# Substitutions at the interface of a nanobody and a LysR-type protein

The surface covered by the binder is mostly helical, with adjoining loops, and mixes nonpolar side chains with charged ones. It belongs to an HTH lysR-type domain-containing protein from Alphaproteobacteria, and the binder is a 112-residue nanobody. All structures and outcomes here are computed predictions, and none has been measured.

Target sequence: MQIRHLSFFVTLAQEKHFGRAARACGVSQPTLSSAIQKLEKDLDAQLIERGQSFRGLTTDGIKVLAWGKRILDNYDLLRADLRVTCSDRKVRQRSGIQSGPLSQDHVKSPEL

Starting nanobody: EVQLVESGGGLVQAGGSLRLSCVASGIGANLDLMAWYRQPPGNERDWVATIYDGIIAYADSVKGRFTVSRDNAKNTLYLQMNSLEPEDTATYYCWDTNKNIWGQGTLVTVSS

Folding the sequences together gives this model.
């Protein structure tokens, strides 16, 4: 399972539209769709309701969204920590991790 | 900025019921993607339920006993907890998943 595929799925859930999500992720719509299918295969679960357009998430999709957001937030925290201590890499920050006081109130011990 | 405040926690006998509230306030507050989590004493935060676009997914341990609802006019998320058991003892948090904002929590203690 790739972190990138999980990020694409979370973006799709937020945009509620394949075309907009693909644009937000900086990929083609076929690339986005293939990544979601690979994520579904890796997790052995259907995450998206079937249809020609985005029709929402399955119950399993909602579970994966809930866990996925925690995983991605912690991944962003890791990358931010390494960027502060290692100046040789350029890393785009996710807006939710760097901008809020929530990180001080957040659960400190993520179980991955 | 968005803030979340949980309330309704307390001491209850096994088999009893409680209703928790989470009020979302501030510019941009909404209930589009919200979750309930709980942190048992000495443990990590566990997922309880997520509401996505009006569809709700529950953890297996609470399914059938807990019910999520919302009042969008009041920007309030609810967790109705029935048939409470001592293992339900925890601090309960609401989480705005899109904004990665947590409330301060409300303690629920279930005595045997």
């Amino acid at each position: 399972m790739q972190i990138r595929h999980l990020s694409f799925f979370v973006t799709l859930a937020q945009e509620k539209h394949f075309g907009r999500a693909a644009r937000a992720c900086g990929v083609s719509q076929p690339t986005l769709s293939s990544a979601i299918q690979k994520l579904e295969k890796d997790l052995d679960a259907q995450l998206i309701e079937r249809g020609q357009s985005f029709r929402g998430l399955t119950t399993d999709g909602i579970k994966v969204l809930a866990w996925g957001k925690r995983i991605l937030d912690n991944y962003d925290l890791l990358r931010a920590d390494l960027r502060v201590t290692c100046s040789d890499r350029k890393v785009r920050q996710r807006s939710g991790i760097q901008s809020g006081p929530l990180s001080q109130d957040h659960v400190k011990s993520p179980e991955l | 900025e968005v803030q979340l405040v949980e309330s309704g926690g307390g001491l209850v006998q096994a088999g009893g019921s409680l209703r928790l509230s989470c009020v979302a306030s501030g510019i941009g507050a909404n209930l589009d993607l919200m979750a309930w989590y709980r942190q048992p004493p000495g443990n990590e935060r566990d997922w309880v339920a997520t509401i996505y676009d009006g569809i709700i997914a529950y953890a297996d341990s609470v399914k059938g006993r807990f019910t999520v609802s919302r009042d969008n006019a009041k920007n309030t998320l609810y967790l109705q907890m029935n048939s409470l058991e001592p293992e339900d003892t925890a601090t309960y948090y609401c989480w705005d998943t899109n904004k990665n904002i947590w409330g301060q929590g409300t303690l629920v203690t279930v005595s045997s």

Residues are numbered sequentially along each chain, without an antibody numbering scheme. Substitutions always refer to the binder, and each mutant is built on the best design so far.

## 1. T50M, A57T and Y58F

In the binder's CDR2, Thr50 and Ala57 rest against target Ile62, while Tyr58 only grazes target Lys63. The mutant scores below the starting design. No reliable pose emerges, so crowding around Ile62 is only a possible explanation.

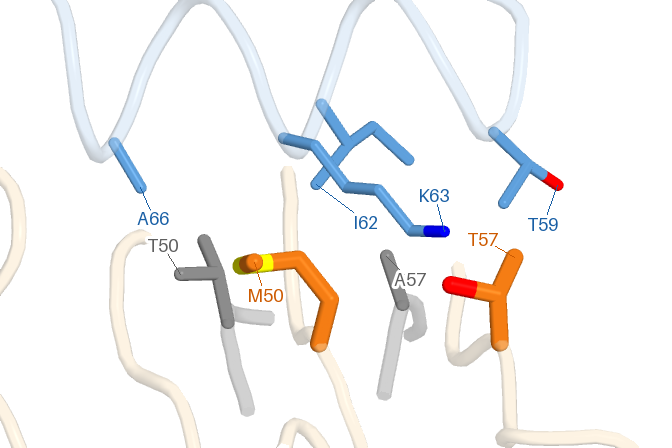
T50M and A57T near target Thr59, Ile62, Lys63 and Ala66, with old side chains gray, new ones orange and target residues blue. Only one of the repeated predictions is pictured each time, with dashes for its possible hydrogen bonds; the discussion ignores those that don't recur across predictions.

## 2. N100R and I101F

In CDR3, Asn100 hydrogen-bonds to target Asp73, and Ile101 has no lasting contact. This pair also scores below the start. Arginine could in principle pair with Asp73, but the predicted placement is too uncertain to show what happens.

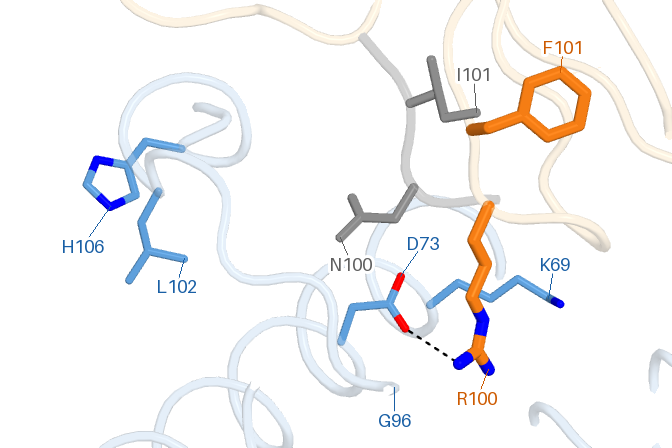
N100R and I101F near target Lys69 and Asp73.

## 3. W95Y, T97V and N100K

Binder Trp95 lies against target Lys69 and Arg70, Thr97 touches Lys69, and Asn100 bonds to Asp73. The mutant scores level with the starting design, which is kept. In a shifted pose, Lys100 forms a salt bridge with Asp73 and Val97 still touches Lys69, but Tyr95 finds no stable partner. The new charge pair may offset the loss of tryptophan packing.

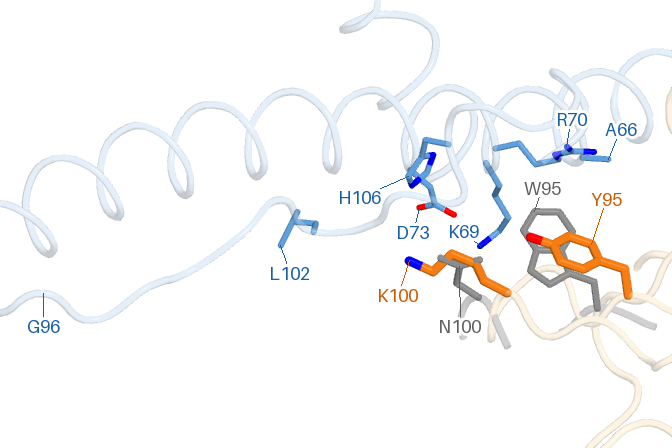
N100K and W95Y near target Lys69, Arg70 and Asp73.

## 4. Y52F and I101Y

Tyr52 of CDR2 hydrogen-bonds to the backbone of target Ala13 and nestles among Ala13, Lys16, Leu57, Ile62 and Leu65. Ile101 has no regular partner. Together, the substitutions score below the start, and the complex cannot be modelled with confidence. Phenylalanine lacks the hydroxyl for the Ala13 bond, a plausible cause, although I101Y may contribute.

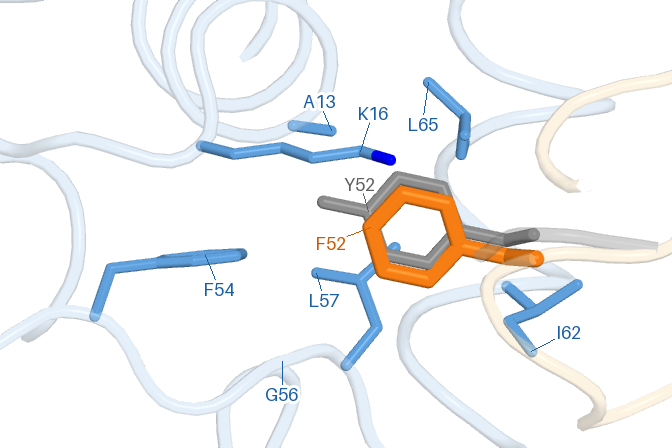
Y52F near target Ala13, Lys16, Leu57, Ile62 and Leu65.

## 5. I55K and T97V

Ile55 of CDR2 touches target Ile62, and Thr97 touches target Lys69. The mutant scores above the start and becomes the best design so far. Lys55 keeps the Ile62 contact while adding a salt bridge to target Glu49 and a hydrogen bond to the Leu57 backbone. Val97 stays against Lys69 and bonds to it through its own backbone. Lysine probably suits this site because its hydrocarbon stem can pack while its charged tip reaches polar partners, but neither substitution is tested alone.

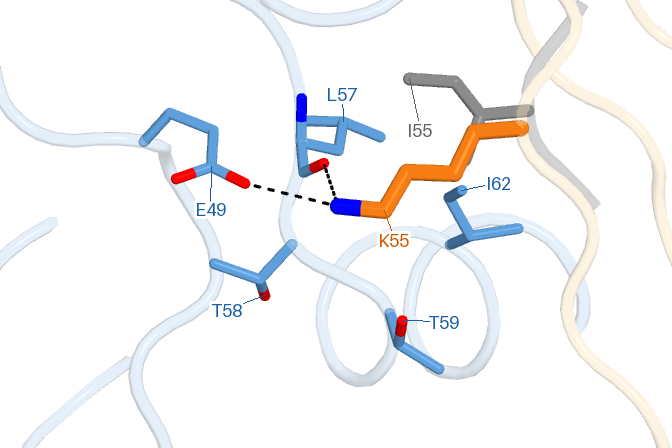
I55K near target Glu49, Leu57 and Ile62.

## 6. D53G and K55V

In CDR2, Asp53 forms a salt bridge with target Lys16, and Lys55 engages Glu49, Leu57 and Ile62. This mutant scores below the best design so far. Gly53 makes no persistent contact, Val55 retains only Ile62, and binder Asn98 loses its hydrogen bond to target Gln14. Removing these polar links without replacement is the likely cost.

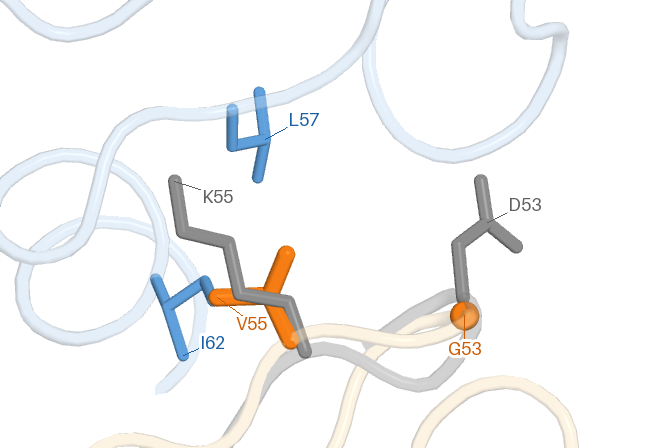
Overlay of K55V and D53G near target Leu57 and Ile62.

## 7. V97I and N100D

Val97 packs against and bonds to target Lys69, while Asn100 bonds to Asp73. The result is a score below the best design so far. Ile97 touches target Ala66 and Lys69 but lacks the backbone bond. Asp100 sits close to Asp73, where the two negative charges probably repel.

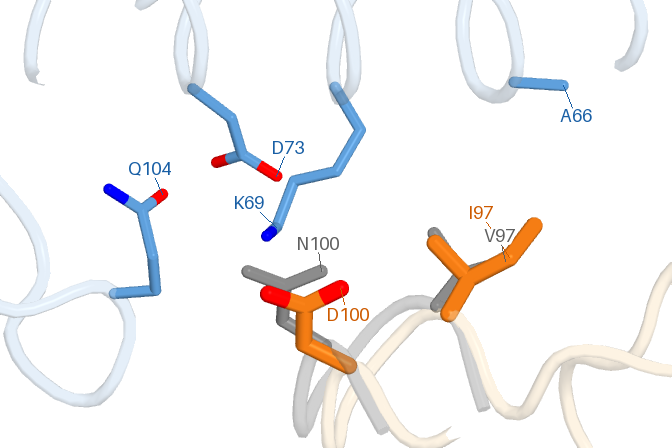
V97I and N100D near target Ala66, Lys69 and Asp73.

## 8. D53P and V97I

Asp53 pairs with target Lys16, and Val97 contacts Lys69. The mutant scores far below the best design so far, with no dependable binding geometry. Proline removes the charge and restricts the backbone, so it may distort CDR2 next to Tyr52.

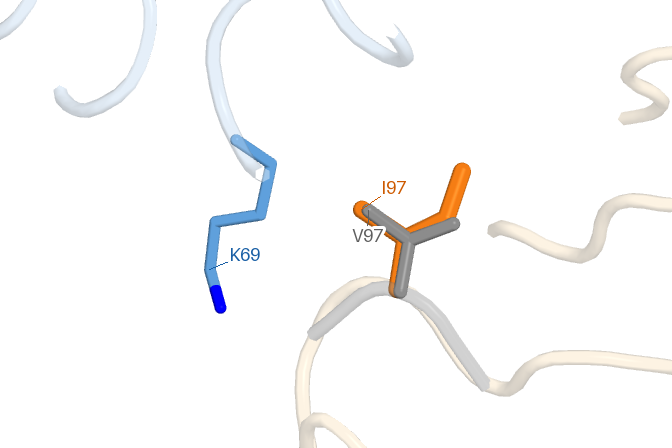
Overlay of V97I near target Lys69.

## 9. L33Y, D53A and N98D

Leu33 of CDR1 touches target Leu65, Asp53 pairs with Lys16, and Asn98 of CDR3 bonds to Gln14. This combination scores above the best design so far and replaces it. The pose shifts: Ala53 has no steady partner, but Asp98 takes over the salt bridge to Lys16, and Tyr33 packs against the same lysine.

In the binder's framework, Tyr37, Glu44 and Arg45 gain hydrogen bonds to target Ala66, Asn74 and Arg70, respectively, while some packing elsewhere is lost. Supplying the acid from CDR3 may allow a better overall fit, though the three substitutions cannot be separated.

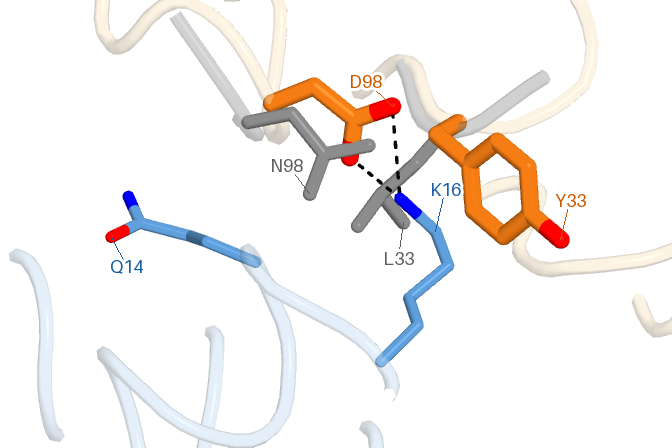
Overlay of N98D and L33Y near target Gln14 and Lys16.

## 10. Y52L and K55N

Tyr52 bonds to the target's Ala13 backbone amid Phe54, Leu57, Ile62 and Leu65, and Lys55 reaches Glu49, Leu57 and Ile62. The pair scores far below the best design so far. The model settles on no clear pose. Leucine lacks both ring and hydroxyl, and asparagine is short and uncharged, so both sets of contacts may suffer.

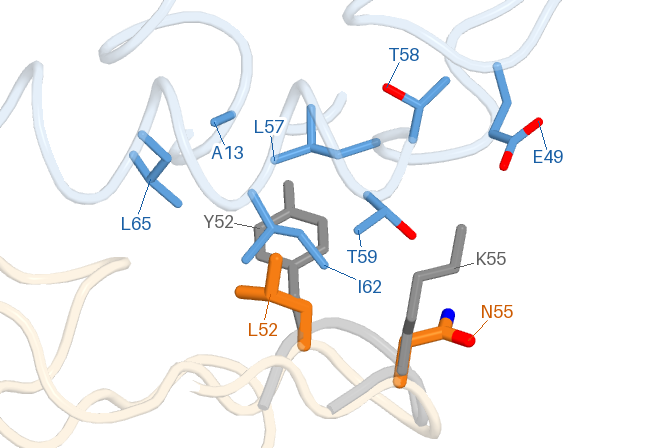
Overlay of Y52L and K55N near target Ala13, Glu49, Leu57 and Ile62.

## 11. T50Y and V97E

Thr50 touches target Ile62, and the Val97 backbone now bonds to target Gln14. These changes score far below the best design so far. Tyr50 packs against Ile62, Leu65 and Ala66 and bonds to Lys69, which also forms a salt bridge with Glu97. However, the binder moves, loses the framework bonds gained in mutant 9, and brings its own Lys63 near target Lys63. The attractive local contacts seem to come at the expense of the wider interface.

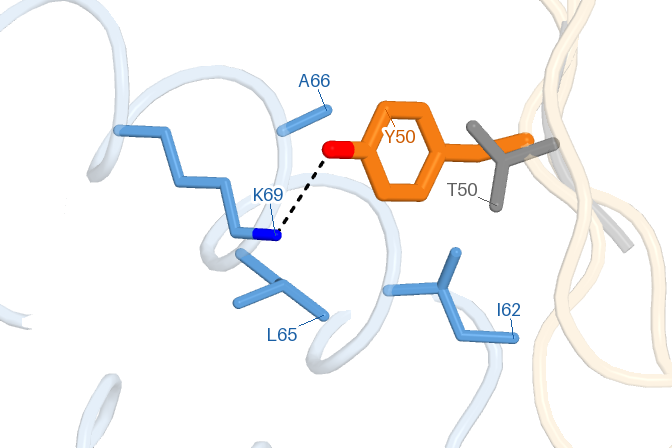
Overlay of T50Y near target Ile62, Leu65, Ala66 and Lys69.

## 12. Y33F, K55Q and I56T

Tyr33 rests on target Lys16, Lys55 engages Glu49, Leu57 and Ile62, and Ile56 of CDR2 has no consistent contact. The mutant scores far below the best design so far and yields no trustworthy pose. Glutamine cannot keep the Glu49 salt bridge, but the known contacts do not fully explain so large a drop.

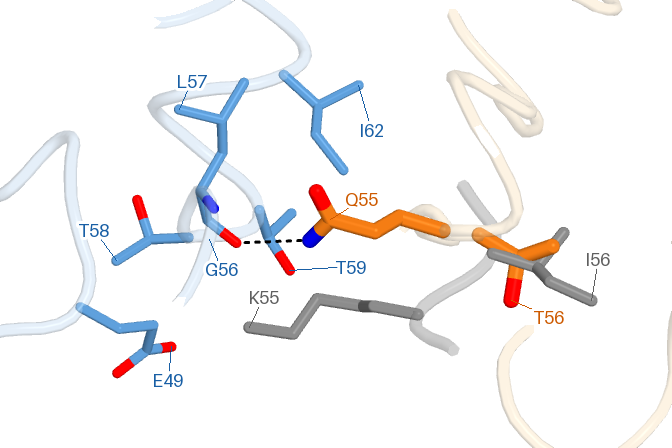
K55Q and I56T near target Glu49, Leu57 and Ile62.

## 13. A57W and V97I

Ala57 touches target Ile62, and Val97 bonds through its backbone to Gln14. Scoring above the best design so far, this mutant is carried forward. Trp57 covers target Thr59 and Ile62 and hydrogen-bonds to Thr59, while Ile97 keeps the Gln14 bond and reaches Leu65. The added packing apparently outweighs the loss of Lys55's links to Glu49 and Leu57. V97I also appears in mutants 7 and 8, so its effect may depend on the pose and the accompanying substitutions.

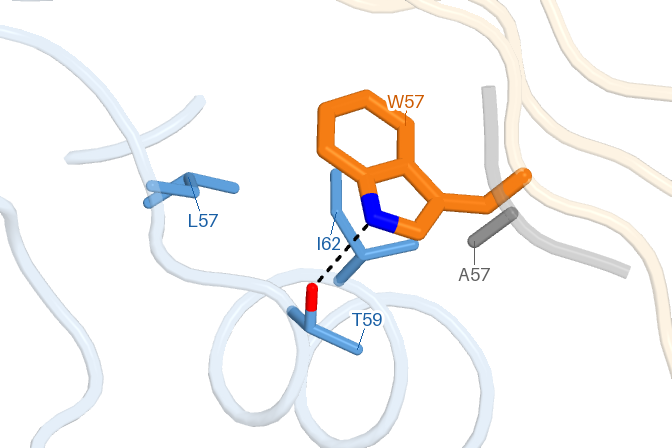
A57W near target Leu57, Thr59 and Ile62.

## 14. I97D and D98M

Ile97 contacts target Gln14 and Leu65, and Asp98 pairs with Lys16. The mutant scores far below the best design so far, and its placement is unresolved. Putting a charge beside nonpolar Leu65 while removing Lys16's acidic partner probably mismatches both sites.

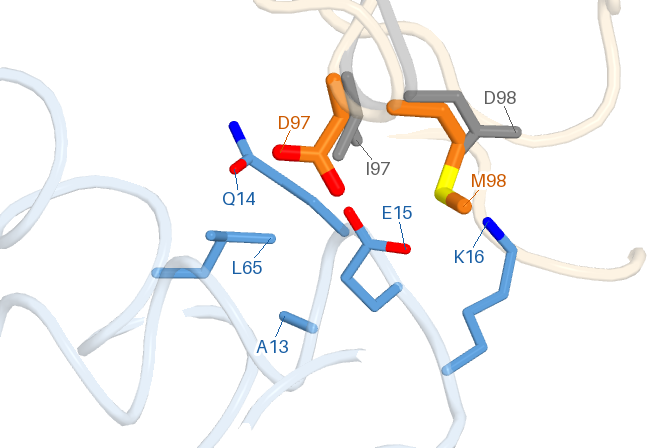
Overlay of I97D and D98M near target Gln14, Lys16 and Leu65.

## 15. Y52F and I101V

Tyr52 bonds to the target's Ala13 backbone and packs against Leu57, Ile62 and Leu65, while Ile101 remains unengaged. The two substitutions score below the best design so far. Phe52 keeps that packing and also touches Ala13, Lys16 and Phe54, but the hydrogen bond is gone. As Val101 makes no stable contact either, the missing hydroxyl is the likelier cause.

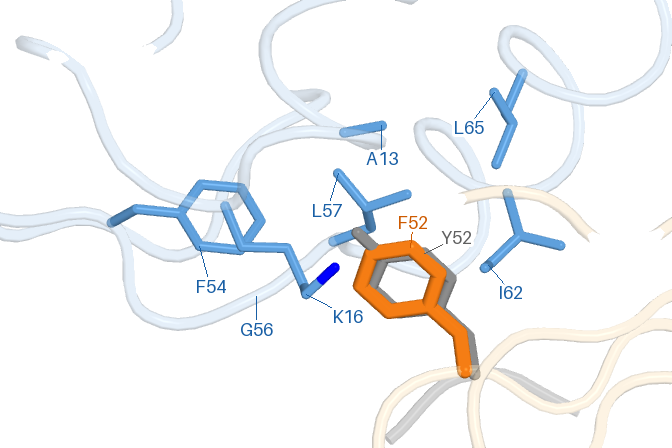
Y52F near target Ala13, Phe54, Leu57, Ile62 and Leu65.

## 16. Y33G, T50R and W57F

Tyr33 touches target Lys16, Thr50 touches Ile62, and Trp57 engages Thr59 and Ile62. This mutant scores far below the best design so far. No convincing complex is predicted. Glycine removes a ring, arginine brings bulk and charge to a nonpolar contact, and phenylalanine cannot bond to Thr59, so any of them could be responsible.

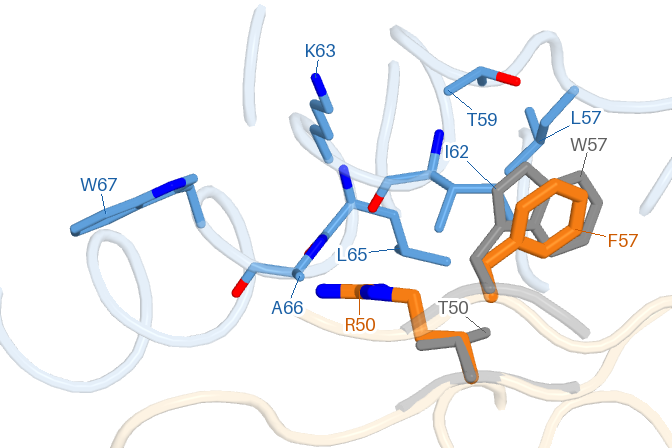
Overlay of W57F and T50R near target Thr59, Ile62, Leu65 and Ala66.

## 17. W95F, I97Y and D98Y

Trp95 packs against target Leu65 and Lys69, Ile97 contacts Gln14 and Leu65, and Asp98 pairs with Lys16. The mutant scores far below the best design so far, without a well-defined pose. Adjacent tyrosines may crowd CDR3, and neither can replace the salt bridge.

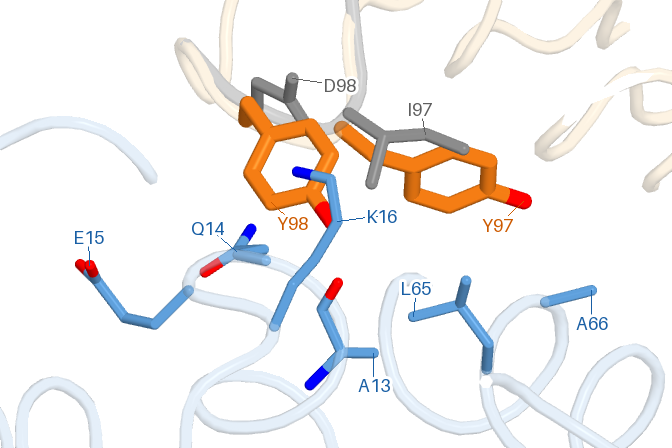
Overlay of I97Y and D98Y near target Gln14, Lys16 and Leu65.

## The final design and what the target favors

Mutant 13 is the overall best. It carries L33Y, D53A, I55K, A57W, T97I and N98D, scores far above the start, and has a confidently predicted interface.

Final nanobody: EVQLVESGGGLVQAGGSLRLSCVASGIGANLDYMAWYRQPPGNERDWVATIYAGKIWYADSVKGRFTVSRDNAKNTLYLQMNSLEPEDTATYYCWDIDKNIWGQGTLVTVSS

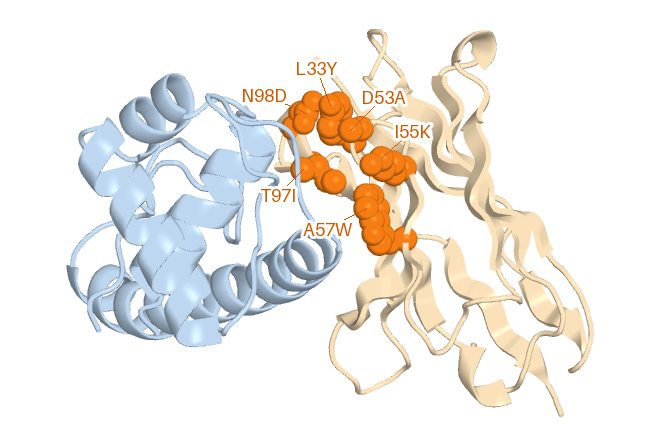
The final complex, with the target pale blue, the binder pale orange and side chains that differ from the start as orange spheres.

The predictions favor covering target Leu57, Ile62 and Leu65 with aromatic and aliphatic side chains, including Trp95 and Ile97 against Leu65. Rings that also form hydrogen bonds suit this patch: Tyr52 reaches the Ala13 backbone, and Trp57 reaches Thr59. Position 50 appears to need a small residue such as threonine. Lysine is retained at 55, although its salt bridge is absent from the final model.

Around this patch, the predictions favor acidic and polar partners for the target's basic residues. Target Lys16 pairs with binder Asp98 and packs against Tyr33. Target Lys69 bonds to Asn100 and lies against Trp95 and Trp102. The framework holds target Arg70 through salt bridges from Glu44 and Asp46 and a backbone bond from Arg45, with Tyr37 and Trp47 contacting Ala66.

The changes to avoid, inferred from mutants that all combine substitutions, are loss of the hydroxyl at 52, bulk at 50, proline at 53, an acid at 97 or at 100 near target Asp73, and leaving target Lys16 without an acidic partner.